# DUF4269 Domain-Containing Protein: A Binder Interface, Mutation by Mutation

The target is a DUF4269 domain-containing protein, and the binder is a 69-residue minibinder.

Target sequence: MDIYKFNNIEYLNEESSNQVQKNAYKILKENKIIEILKEFEPILAGTIPIEIDIIGSDLDICCCWKDHDDDNNKEKLISTIEKNFSSYKDFKIKKNHIVNGVETIFSEFEIDGFQFEIFCQNIPTKQQNAYRHMIIEYQILFEKGESFKNDIINLKKFGLKTEPAFAKLLNITGNPYIELLNYYKN

Starting binder sequence: QPYYYYVQPGSDEGYVLFLKELIKDLKDLGTKSDKRRFELFKKQLKKRGVKYSEEMKKLIKEAEKIINQ

Here is the predicted structure of the unmutated complex.
Amino acid sequence: MDIYKFNNIEYLNEESSNQVQKNAYKILKENKIIEILKEFEPILAGTIPIEIDIIGSDLDICCCWKDHDDDNNKEKLISTIEKNFSSYKDFKIKKNHIVNGVETIFSEFEIDGFQFEIFCQNIPTKQQNAYRHMIIEYQILFEKGESFKNDIINLKKFGLKTEPAFAKLLNITGNPYIELLNYYKN
Amino acid sequence: QPYYYYVQPGSDEGYVLFLKELIKDLKDLGTKSDKRRFELFKKQLKKRGVKYSEEMKKLIKEAEKIINQ
């Protein structure tokens, strides 16, 4: 089990990679998505990296604008998104959103049938909840095996989000987005 | 807030909780993924022959109103 493979997208294009992952790699490379966002610590999270996606699952990219003091890298990230992605189908950006008290920029658009979601905060991307959840979920999938993975996929096909689906099967009570982060802690 | 109530065997209370959480998401970012989860939910209830309670009908109507704005 290698969690460091998620530091870049190259794992999506290995012989052992599934077809959705190979297709995602091709779309990401052809459109230079990671290269365009390179200044903002881009990292691909969500279900496709850990193979619990369903039909229509999106590509979730976390970014960090890395402001310190009077920097304006937030505006640079907004400009980068608008300049490079605004011509894609169904492009949307929300610039003044707050998630759990944290200022957030959200963008979505579609390329060749893949739905993209760009989620940006002034938090290092490996400390963002989407990445932290993906890593814990990856570890649990390795521990629990194929039957558990299939049960997660079936819950998601009913419409559940990923973290609630994990909490359901693990008998975790309370807020799954918080409690799942503590799964391996004593 | 208990997310584990609204899946199999499925109860009215669980379905109502799912719809309430979905409506929060639709009002928040209202992503295409949120809208897709709503359609998946309705499709599964229809496949299972679940009849909508009055509370479910109300919440489904509210969700549809938000989506169609």

The structures and the binding outcomes below are all computed predictions; none of them has been measured in an experiment.

## 1. Gln1Ser + Phe41Lys

The starting design is the current lead. Does Gln1Ser + Phe41Lys impair its binding to the target?

Prediction: Yes, binding is impaired, and by a wide margin. The starting design stays the lead.

Binder Phe41, in helix 2, packs against target Phe158. Lys41 instead hydrogen-bonds to the backbone of Phe158, so a polar contact replaces an aromatic one. Nearby, binder Arg37 loses its hydrogen bond to the backbone of target Gly159. Gln1, in the N-terminal loop, makes only a marginal contact with target Gly174, and Ser1 makes none. The likelier cause is a charged chain facing an aromatic ring, though the two mutations are not separated.

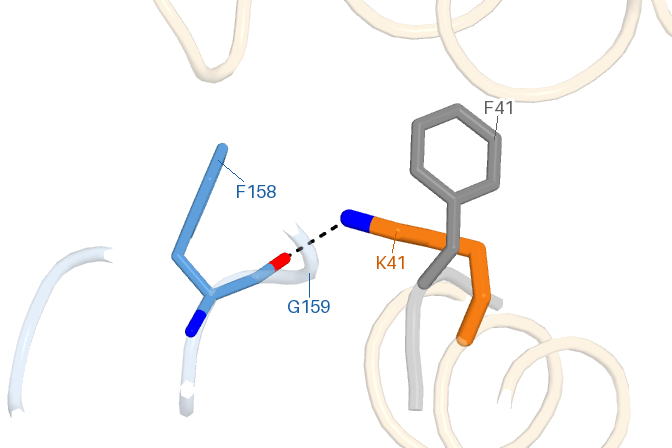
Close-up of Phe41Lys, with the old side chain in gray, the new one in orange and target residues Phe158 and Gly159 in blue. Only one of the repeated predictions is pictured each time, with dashes for its possible hydrogen bonds; the text goes by what most predictions agree on, which may be fewer bonds.

## 2. Lys65Glu

Weaker or stronger: the binder with Lys65Glu?

Prediction: Neither. The variant is about level with the current lead and is not carried forward.

Residue 65 lies in helix 3 of the binder and has no steady contact with the target, either as lysine or as glutamate. Reversing a charge here probably matters little because no target residue is close enough to feel it strongly. Small new contacts appear elsewhere, from binder Tyr3 to target Asn175 and from binder Val7 to target Lys168, without changing the predicted outcome.

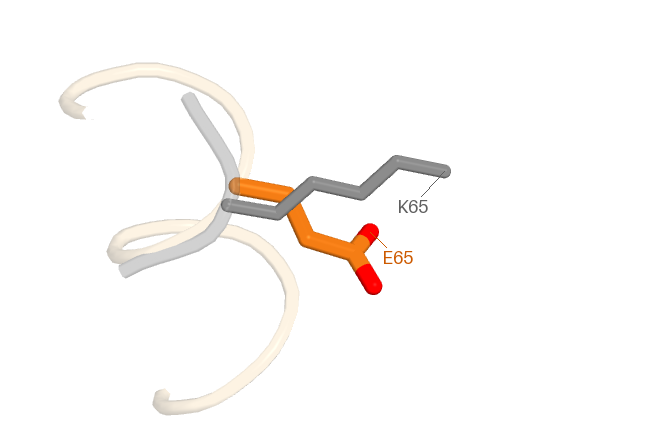
Close-up of Lys65Glu, with no target residue close enough to be drawn.

## 3. Arg36His

Report the expected binding outcome of Arg36His relative to the current lead.

Prediction: Likely comparable. The starting design remains the lead.

Arg36 sits in helix 2 of the binder and packs against target Gly56. His36 keeps that contact and adds a side-chain hydrogen bond to the backbone of target Ile55. Both residues are polar and can lie against this glycine, which may be why the exchange is nearly neutral. The extra hydrogen bond brings no predicted gain.

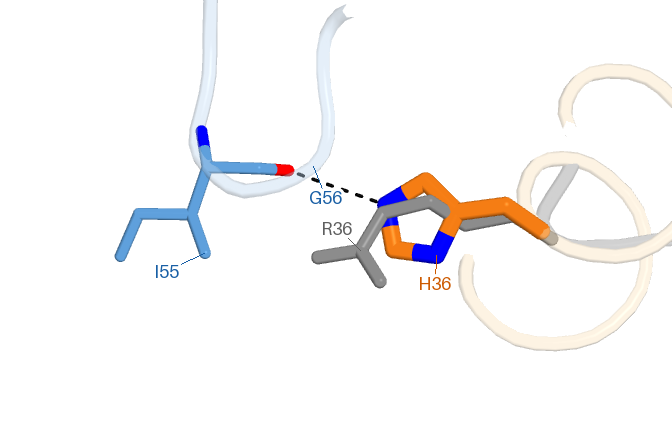
Close-up of Arg36His beside target residues Ile55 and Gly56.

## 4. Gln44Ala

Is the Gln44Ala variant an improvement over the current lead for binding the target?

Prediction: Yes, an improvement. Gln44Ala is carried forward, and this variant becomes the current lead.

Residue 44 is in helix 2 of the binder, against target Phe158. Glutamine packs on that ring, and so does alanine, so the contact survives the loss of most of the side chain. The inference is that a small nonpolar residue suits an aromatic neighbor better than a polar amide does. Binder Tyr5 also gains a contact with target Asn175.

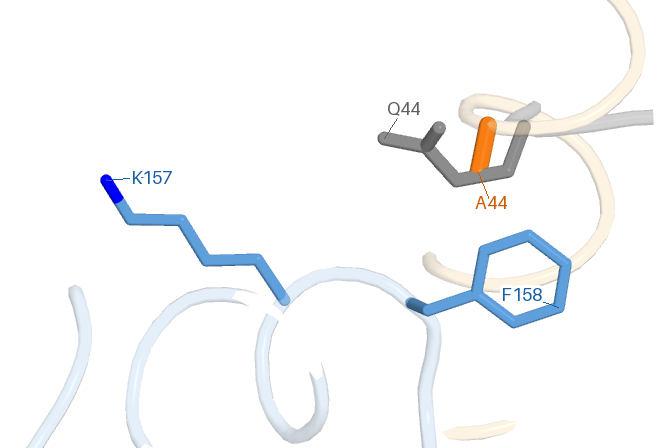
Close-up of Gln44Ala beside target residues Lys157 and Phe158.

## 5. Arg37Lys + Phe41Tyr

If the binder carried Arg37Lys + Phe41Tyr, would its binding to the target get stronger?

Prediction: No, it would weaken instead, and severely. The current lead is unchanged.

Both residues are in helix 2 of the binder. Arg37 packs on target Gly159 and Lys161 and hydrogen-bonds to the backbone of Gly159, while Phe41 packs on target Phe158. For the variant, the model settles on no reliable placement, so the new side chains cannot be assigned contacts. Both mutations look conservative, since one keeps the positive charge and the other keeps the aromatic ring. The old contacts show what is at stake, but not which mutation does the damage.

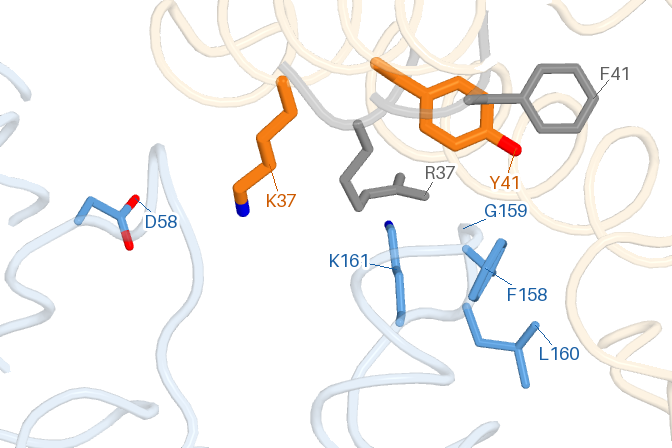
Close-up of Arg37Lys and Phe41Tyr, with target residues Asp58, Phe158, Gly159, Leu160 and Lys161.

## 6. Tyr6Gln + Asp25Arg + Leu29Lys

Is the Tyr6Gln + Asp25Arg + Leu29Lys variant worth pursuing for binding?

Prediction: No, it binds much worse. The current lead stays in place.

In helix 1 of the binder, Asp25 forms a salt bridge with target Lys161, and Leu29 packs on target His97 and Phe106. Tyr6, in the N-terminal loop, lies at the edge of target Lys168 and Ile172. The variant has no dependable predicted pose. A plausible reason is charge: Arg25 would face a lysine of the same sign, and Lys29 would put a charge where a nonpolar side chain had packed. The share owed to each mutation is unknown.

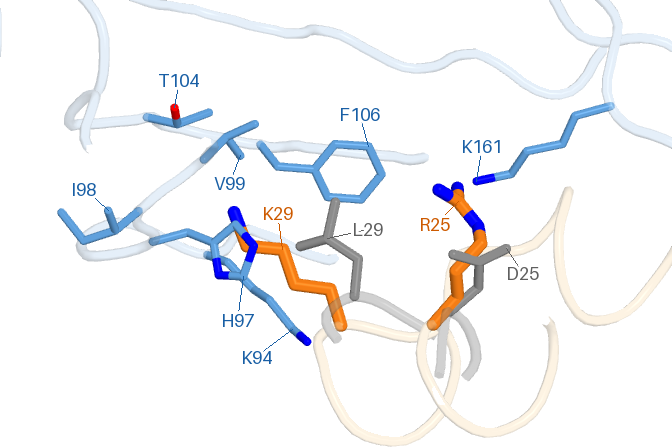
Close-up of Leu29Lys and Asp25Arg, with the variant laid onto the earlier design's pose and target residues Lys94, His97, Ile98, Val99, Thr104, Phe106 and Lys161 shown.

## 7. Phe41Arg + Leu45Pro

Does Phe41Arg + Leu45Pro impair binding of the binder to the target?

Prediction: Yes, binding is heavily impaired. The current lead is kept.

Phe41 and Leu45, both in helix 2 of the binder, pack on target Phe158. Arg41 hydrogen-bonds to that residue's backbone instead, and Pro45 has no steady contact. Binder Tyr5, Val7 and Phe18 lose contacts as well. Proline fits poorly inside a helix, so Leu45Pro may disturb more than its own position, but the variant does not isolate it from Phe41Arg.

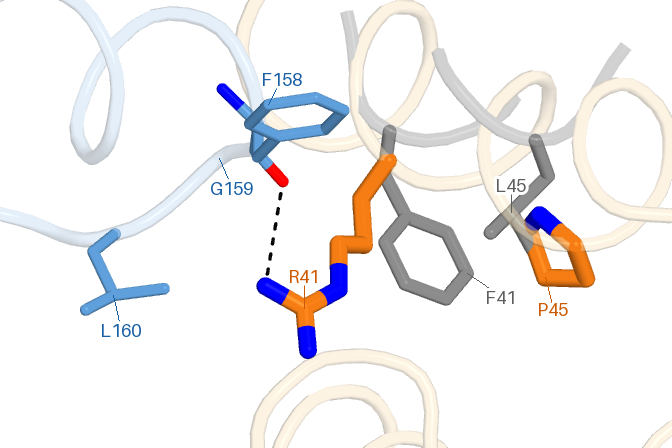
Close-up of Phe41Arg and Leu45Pro beside target residues Phe158, Gly159 and Leu160.

## 8. Ser11Thr + Asp28His

Weaker or stronger: the binder with Ser11Thr + Asp28His?

Prediction: Weaker, by a large margin. Neither mutation is carried forward.

Ser11 is in the loop before helix 1 of the binder and has no steady target contact before or after the change. Asp28, in helix 1, hydrogen-bonds to target His97. His28 loses that bond and packs on target Val99. Replacing an acid with a second histidine probably removes a favorable polar partner for His97, which makes residue 28 the likelier source of the loss.

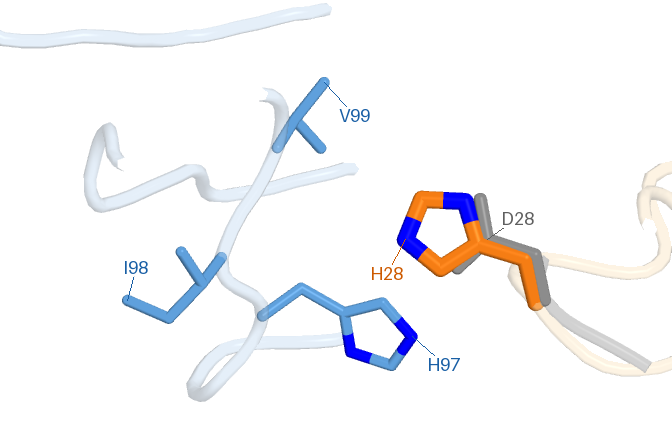
Close-up of Asp28His beside target residues His97, Ile98 and Val99.

## 9. Tyr5Val + Asp28Gly + Leu40Asn

Report the expected binding outcome of Tyr5Val + Asp28Gly + Leu40Asn relative to the current lead.

Prediction: Likely impaired, and strongly so. The lead does not change.

Binder Tyr5, in the N-terminal loop, packs on target Gly174, Asn175 and Pro176; Val5 has no steady contact. In helix 1, Gly28 has no side chain to replace the hydrogen bond from Asp28 to target His97. In helix 2, Leu40 packs on target Gly159, whereas Asn40 has only marginal contacts. Lost side-chain bulk and polarity probably both contribute, in proportions this variant cannot reveal.

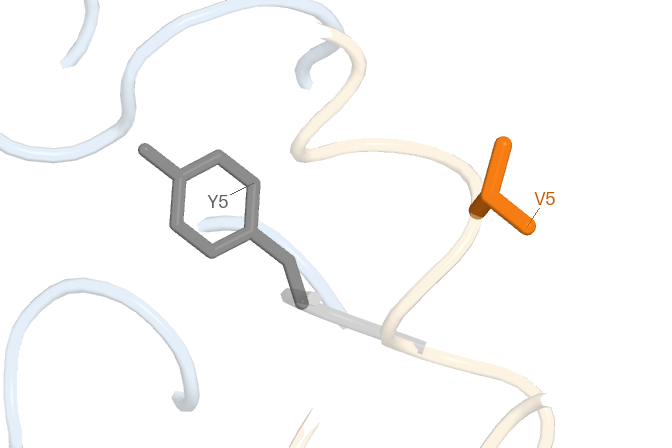
Close-up of Tyr5Val, with the old binder laid onto the new pose and no target residue close enough to be drawn.

## 10. Ser11Asp + Asp28Glu + Thr31Ser

Is the Ser11Asp + Asp28Glu + Thr31Ser variant an improvement over the current lead for binding the target?

Prediction: No, it's a step backward, a clear one. The lead stands.

Residue 11 again has no steady target contact. Ser31, in the loop between helices 1 and 2 of the binder, keeps the packing of Thr31 on target Phe106. At residue 28, glutamate keeps the negative charge, but the side-chain hydrogen bond to target His97 gives way to one from the binder's backbone, with new packing on target Val99. The longer acid may fit this spot less well, though the combination leaves that unproven.

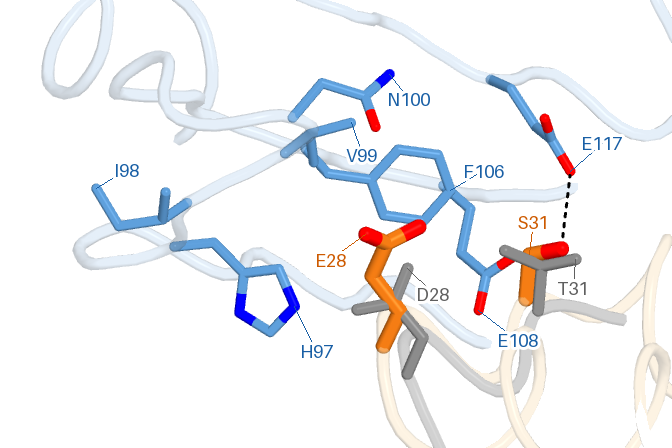
Close-up of Asp28Glu and Thr31Ser, with target residues His97, Ile98, Val99, Asn100, Phe106, Glu108 and Glu117.

## 11. Tyr15Lys + Leu29Val + Arg48Glu

If the binder carried Tyr15Lys + Leu29Val + Arg48Glu, would its binding to the target get stronger?

Prediction: No, it would become much weaker. The current lead remains.

Tyr15, in helix 1 of the binder, and Arg48, in helix 2, both pack on target Phe158. Leu29, in helix 1, packs on target His97 and Phe106. The variant yields no trustworthy pose, so its new contacts are unknown. Lys15 removes an aromatic ring next to Phe158, which is a reasonable suspect, but the three mutations cannot be ranked.

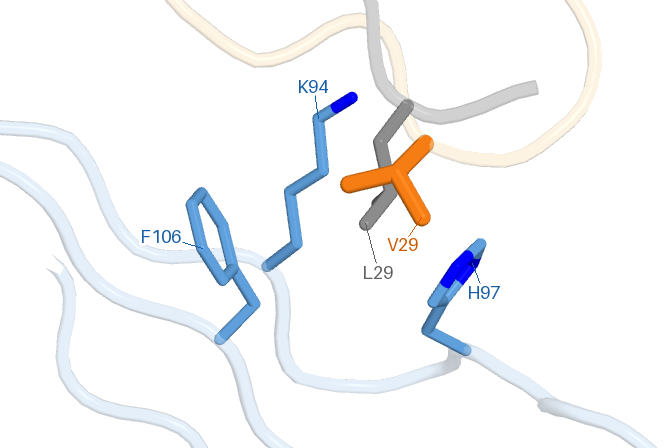
Close-up of Leu29Val beside target residues Lys94, His97 and Phe106.

## 12. Pro9Leu + Glu55Lys

Is the Pro9Leu + Glu55Lys variant worth pursuing for binding?

Prediction: Yes, it binds better. Both mutations are carried forward with Gln44Ala, giving a new current lead.

Pro9, in the loop before helix 1 of the binder, has no steady target contact, while Leu9 packs on target Phe158. Residue 55, in helix 3, has no steady contact in either form. The added nonpolar contact probably helps, although Glu55Lys is not tested alone. The N-terminal loop also shifts: binder Tyr3 takes up contacts with target Asn175 and Pro176 that Tyr5 gives up.

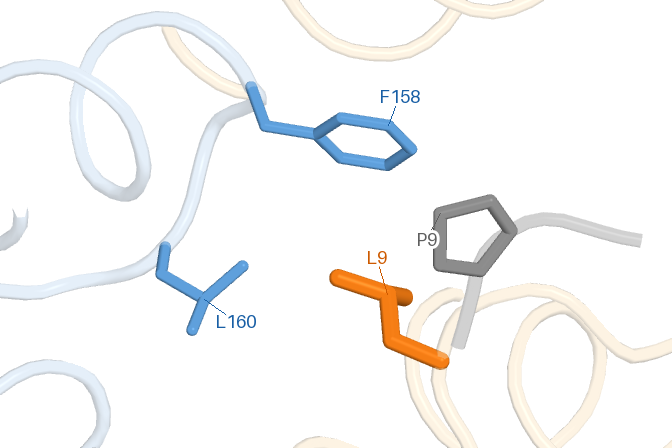
Close-up of Pro9Leu, with the old binder laid onto the new pose and target residues Phe158 and Leu160 shown.

## 13. Tyr6His + Phe18Tyr + Leu40Val

Does Tyr6His + Phe18Tyr + Leu40Val impair binding of the binder to the target?

Prediction: No, it improves binding. All three mutations are carried forward in a new current lead.

In the binder's N-terminal loop, His6 keeps most of Tyr6's contacts, including packing on target Pro164, Ala167, Lys168 and Pro176. In helix 1, Tyr18 still packs on target Gly159 and adds a hydrogen bond to its backbone. In helix 2, Val40 packs on target Lys157, where Leu40 had only marginal contacts. The added polar group at residue 18 may help, but the gain belongs to the set.

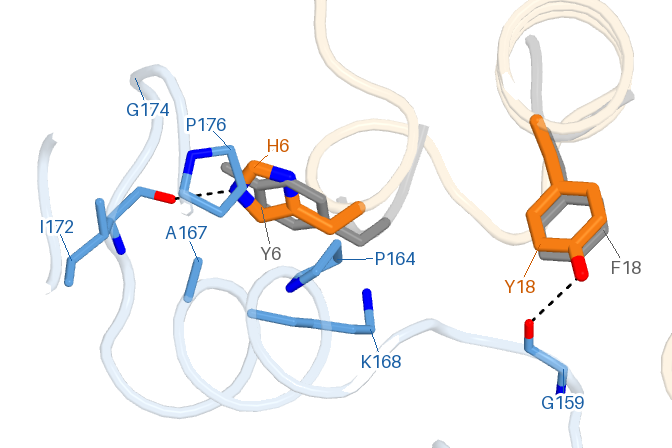
Close-up of Tyr6His and Phe18Tyr, with target residues Gly159, Pro164, Ala167, Lys168, Ile172, Gly174 and Pro176.

## 14. Tyr5Met

Weaker or stronger: the binder with Tyr5Met?

Prediction: Weaker, by a large margin. The current lead keeps Tyr5.

In this lead, binder Tyr5 packs on target Leu160 and Pro164, and its side chain hydrogen-bonds to the backbone of target Lys161. Met5 has no steady contact. Methionine is nonpolar but lacks both the ring and the hydroxyl, which probably explains the loss. Neighboring Tyr4 also lets go of target Gly174, Asn175 and Pro176, and Tyr3 only partly replaces it. With a single mutation, the predicted effect belongs to residue 5.

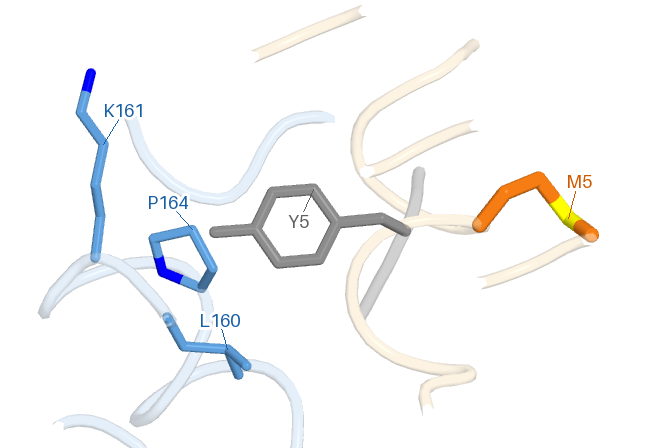
Close-up of Tyr5Met beside target residues Leu160, Lys161 and Pro164.

## 15. Tyr18Gln + Arg37His

Report the expected binding outcome of Tyr18Gln + Arg37His relative to the current lead.

Prediction: Likely impaired, and strongly. Neither mutation is kept.

Gln18, in helix 1 of the binder, keeps the hydrogen bond to the backbone of target Gly159 but loses the packing of Tyr18. His37, in helix 2, gains a hydrogen bond to that same backbone and still packs on target Lys161, but no longer on Gly159. Hydrogen bonds alone evidently do not preserve the predicted binding; the lost aromatic packing may matter, though the two mutations are not separated.

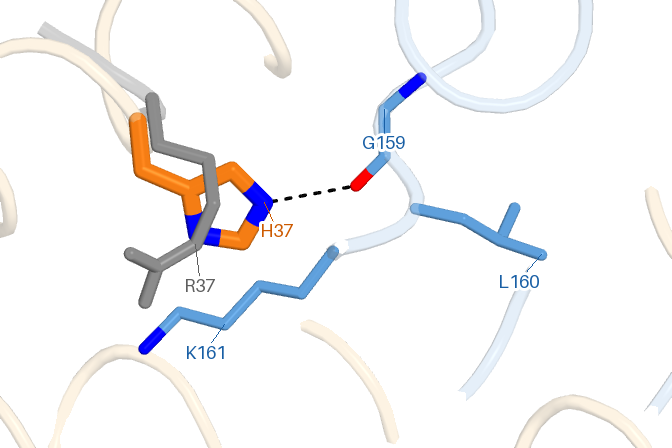
Close-up of Arg37His beside target residues Gly159, Leu160 and Lys161.

## The best design

The overall best is the variant from section 13, which carries Gln44Ala, Pro9Leu, Glu55Lys, Tyr6His, Phe18Tyr and Leu40Val. It is predicted to bind far better than the starting design.

Final binder sequence: QPYYYHVQLGSDEGYVLYLKELIKDLKDLGTKSDKRRFEVFKKALKKRGVKYSEKMKKLIKEAEKIINQ

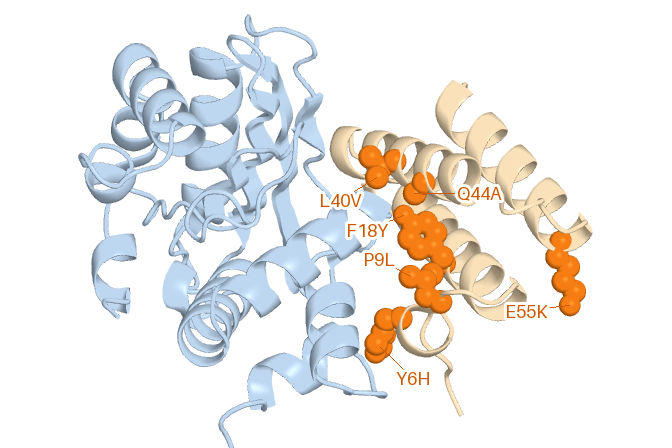
The whole final complex, with the target in pale blue, the binder in pale orange and the side chains that differ from the start as orange spheres.

## What this target wants from a binder

The predictions favor a nonpolar and aromatic surface around target Phe158. Binder Leu9, Tyr15, Ala44 and Leu45 pack there in the best design. Alanine at 44 is the one gain here tied to a single mutation. Lysine, arginine and tyrosine at 41 all appear in much weaker variants, always with a partner mutation, so keeping Phe41 is prudent rather than proven.

The N-terminal loop needs Tyr5: methionine alone is predicted to cost a great deal, and valine fails in company. Histidine is accepted at 6. At 18, tyrosine is accepted, while glutamine appears in a losing pair.

On helix 1, the predictions favor Asp28 facing target His97; histidine, glycine and glutamate all accompany losses. Leu29 beside His97 and Phe106, and Asp25 opposite Lys161, also look worth keeping, on less separate evidence. On helix 2, Arg37 is best left alone, since lysine and histidine both occur in much weaker variants. Lys32, which forms a salt bridge with target Asp90, is untested.

Avoid positive charge opposite Lys161, and be wary of trading packing for a lone hydrogen bond near Phe158 and Gly159. Arg36 tolerates histidine, and Lys65, away from the interface, tolerates a charge reversal, so neither offers much predicted leverage.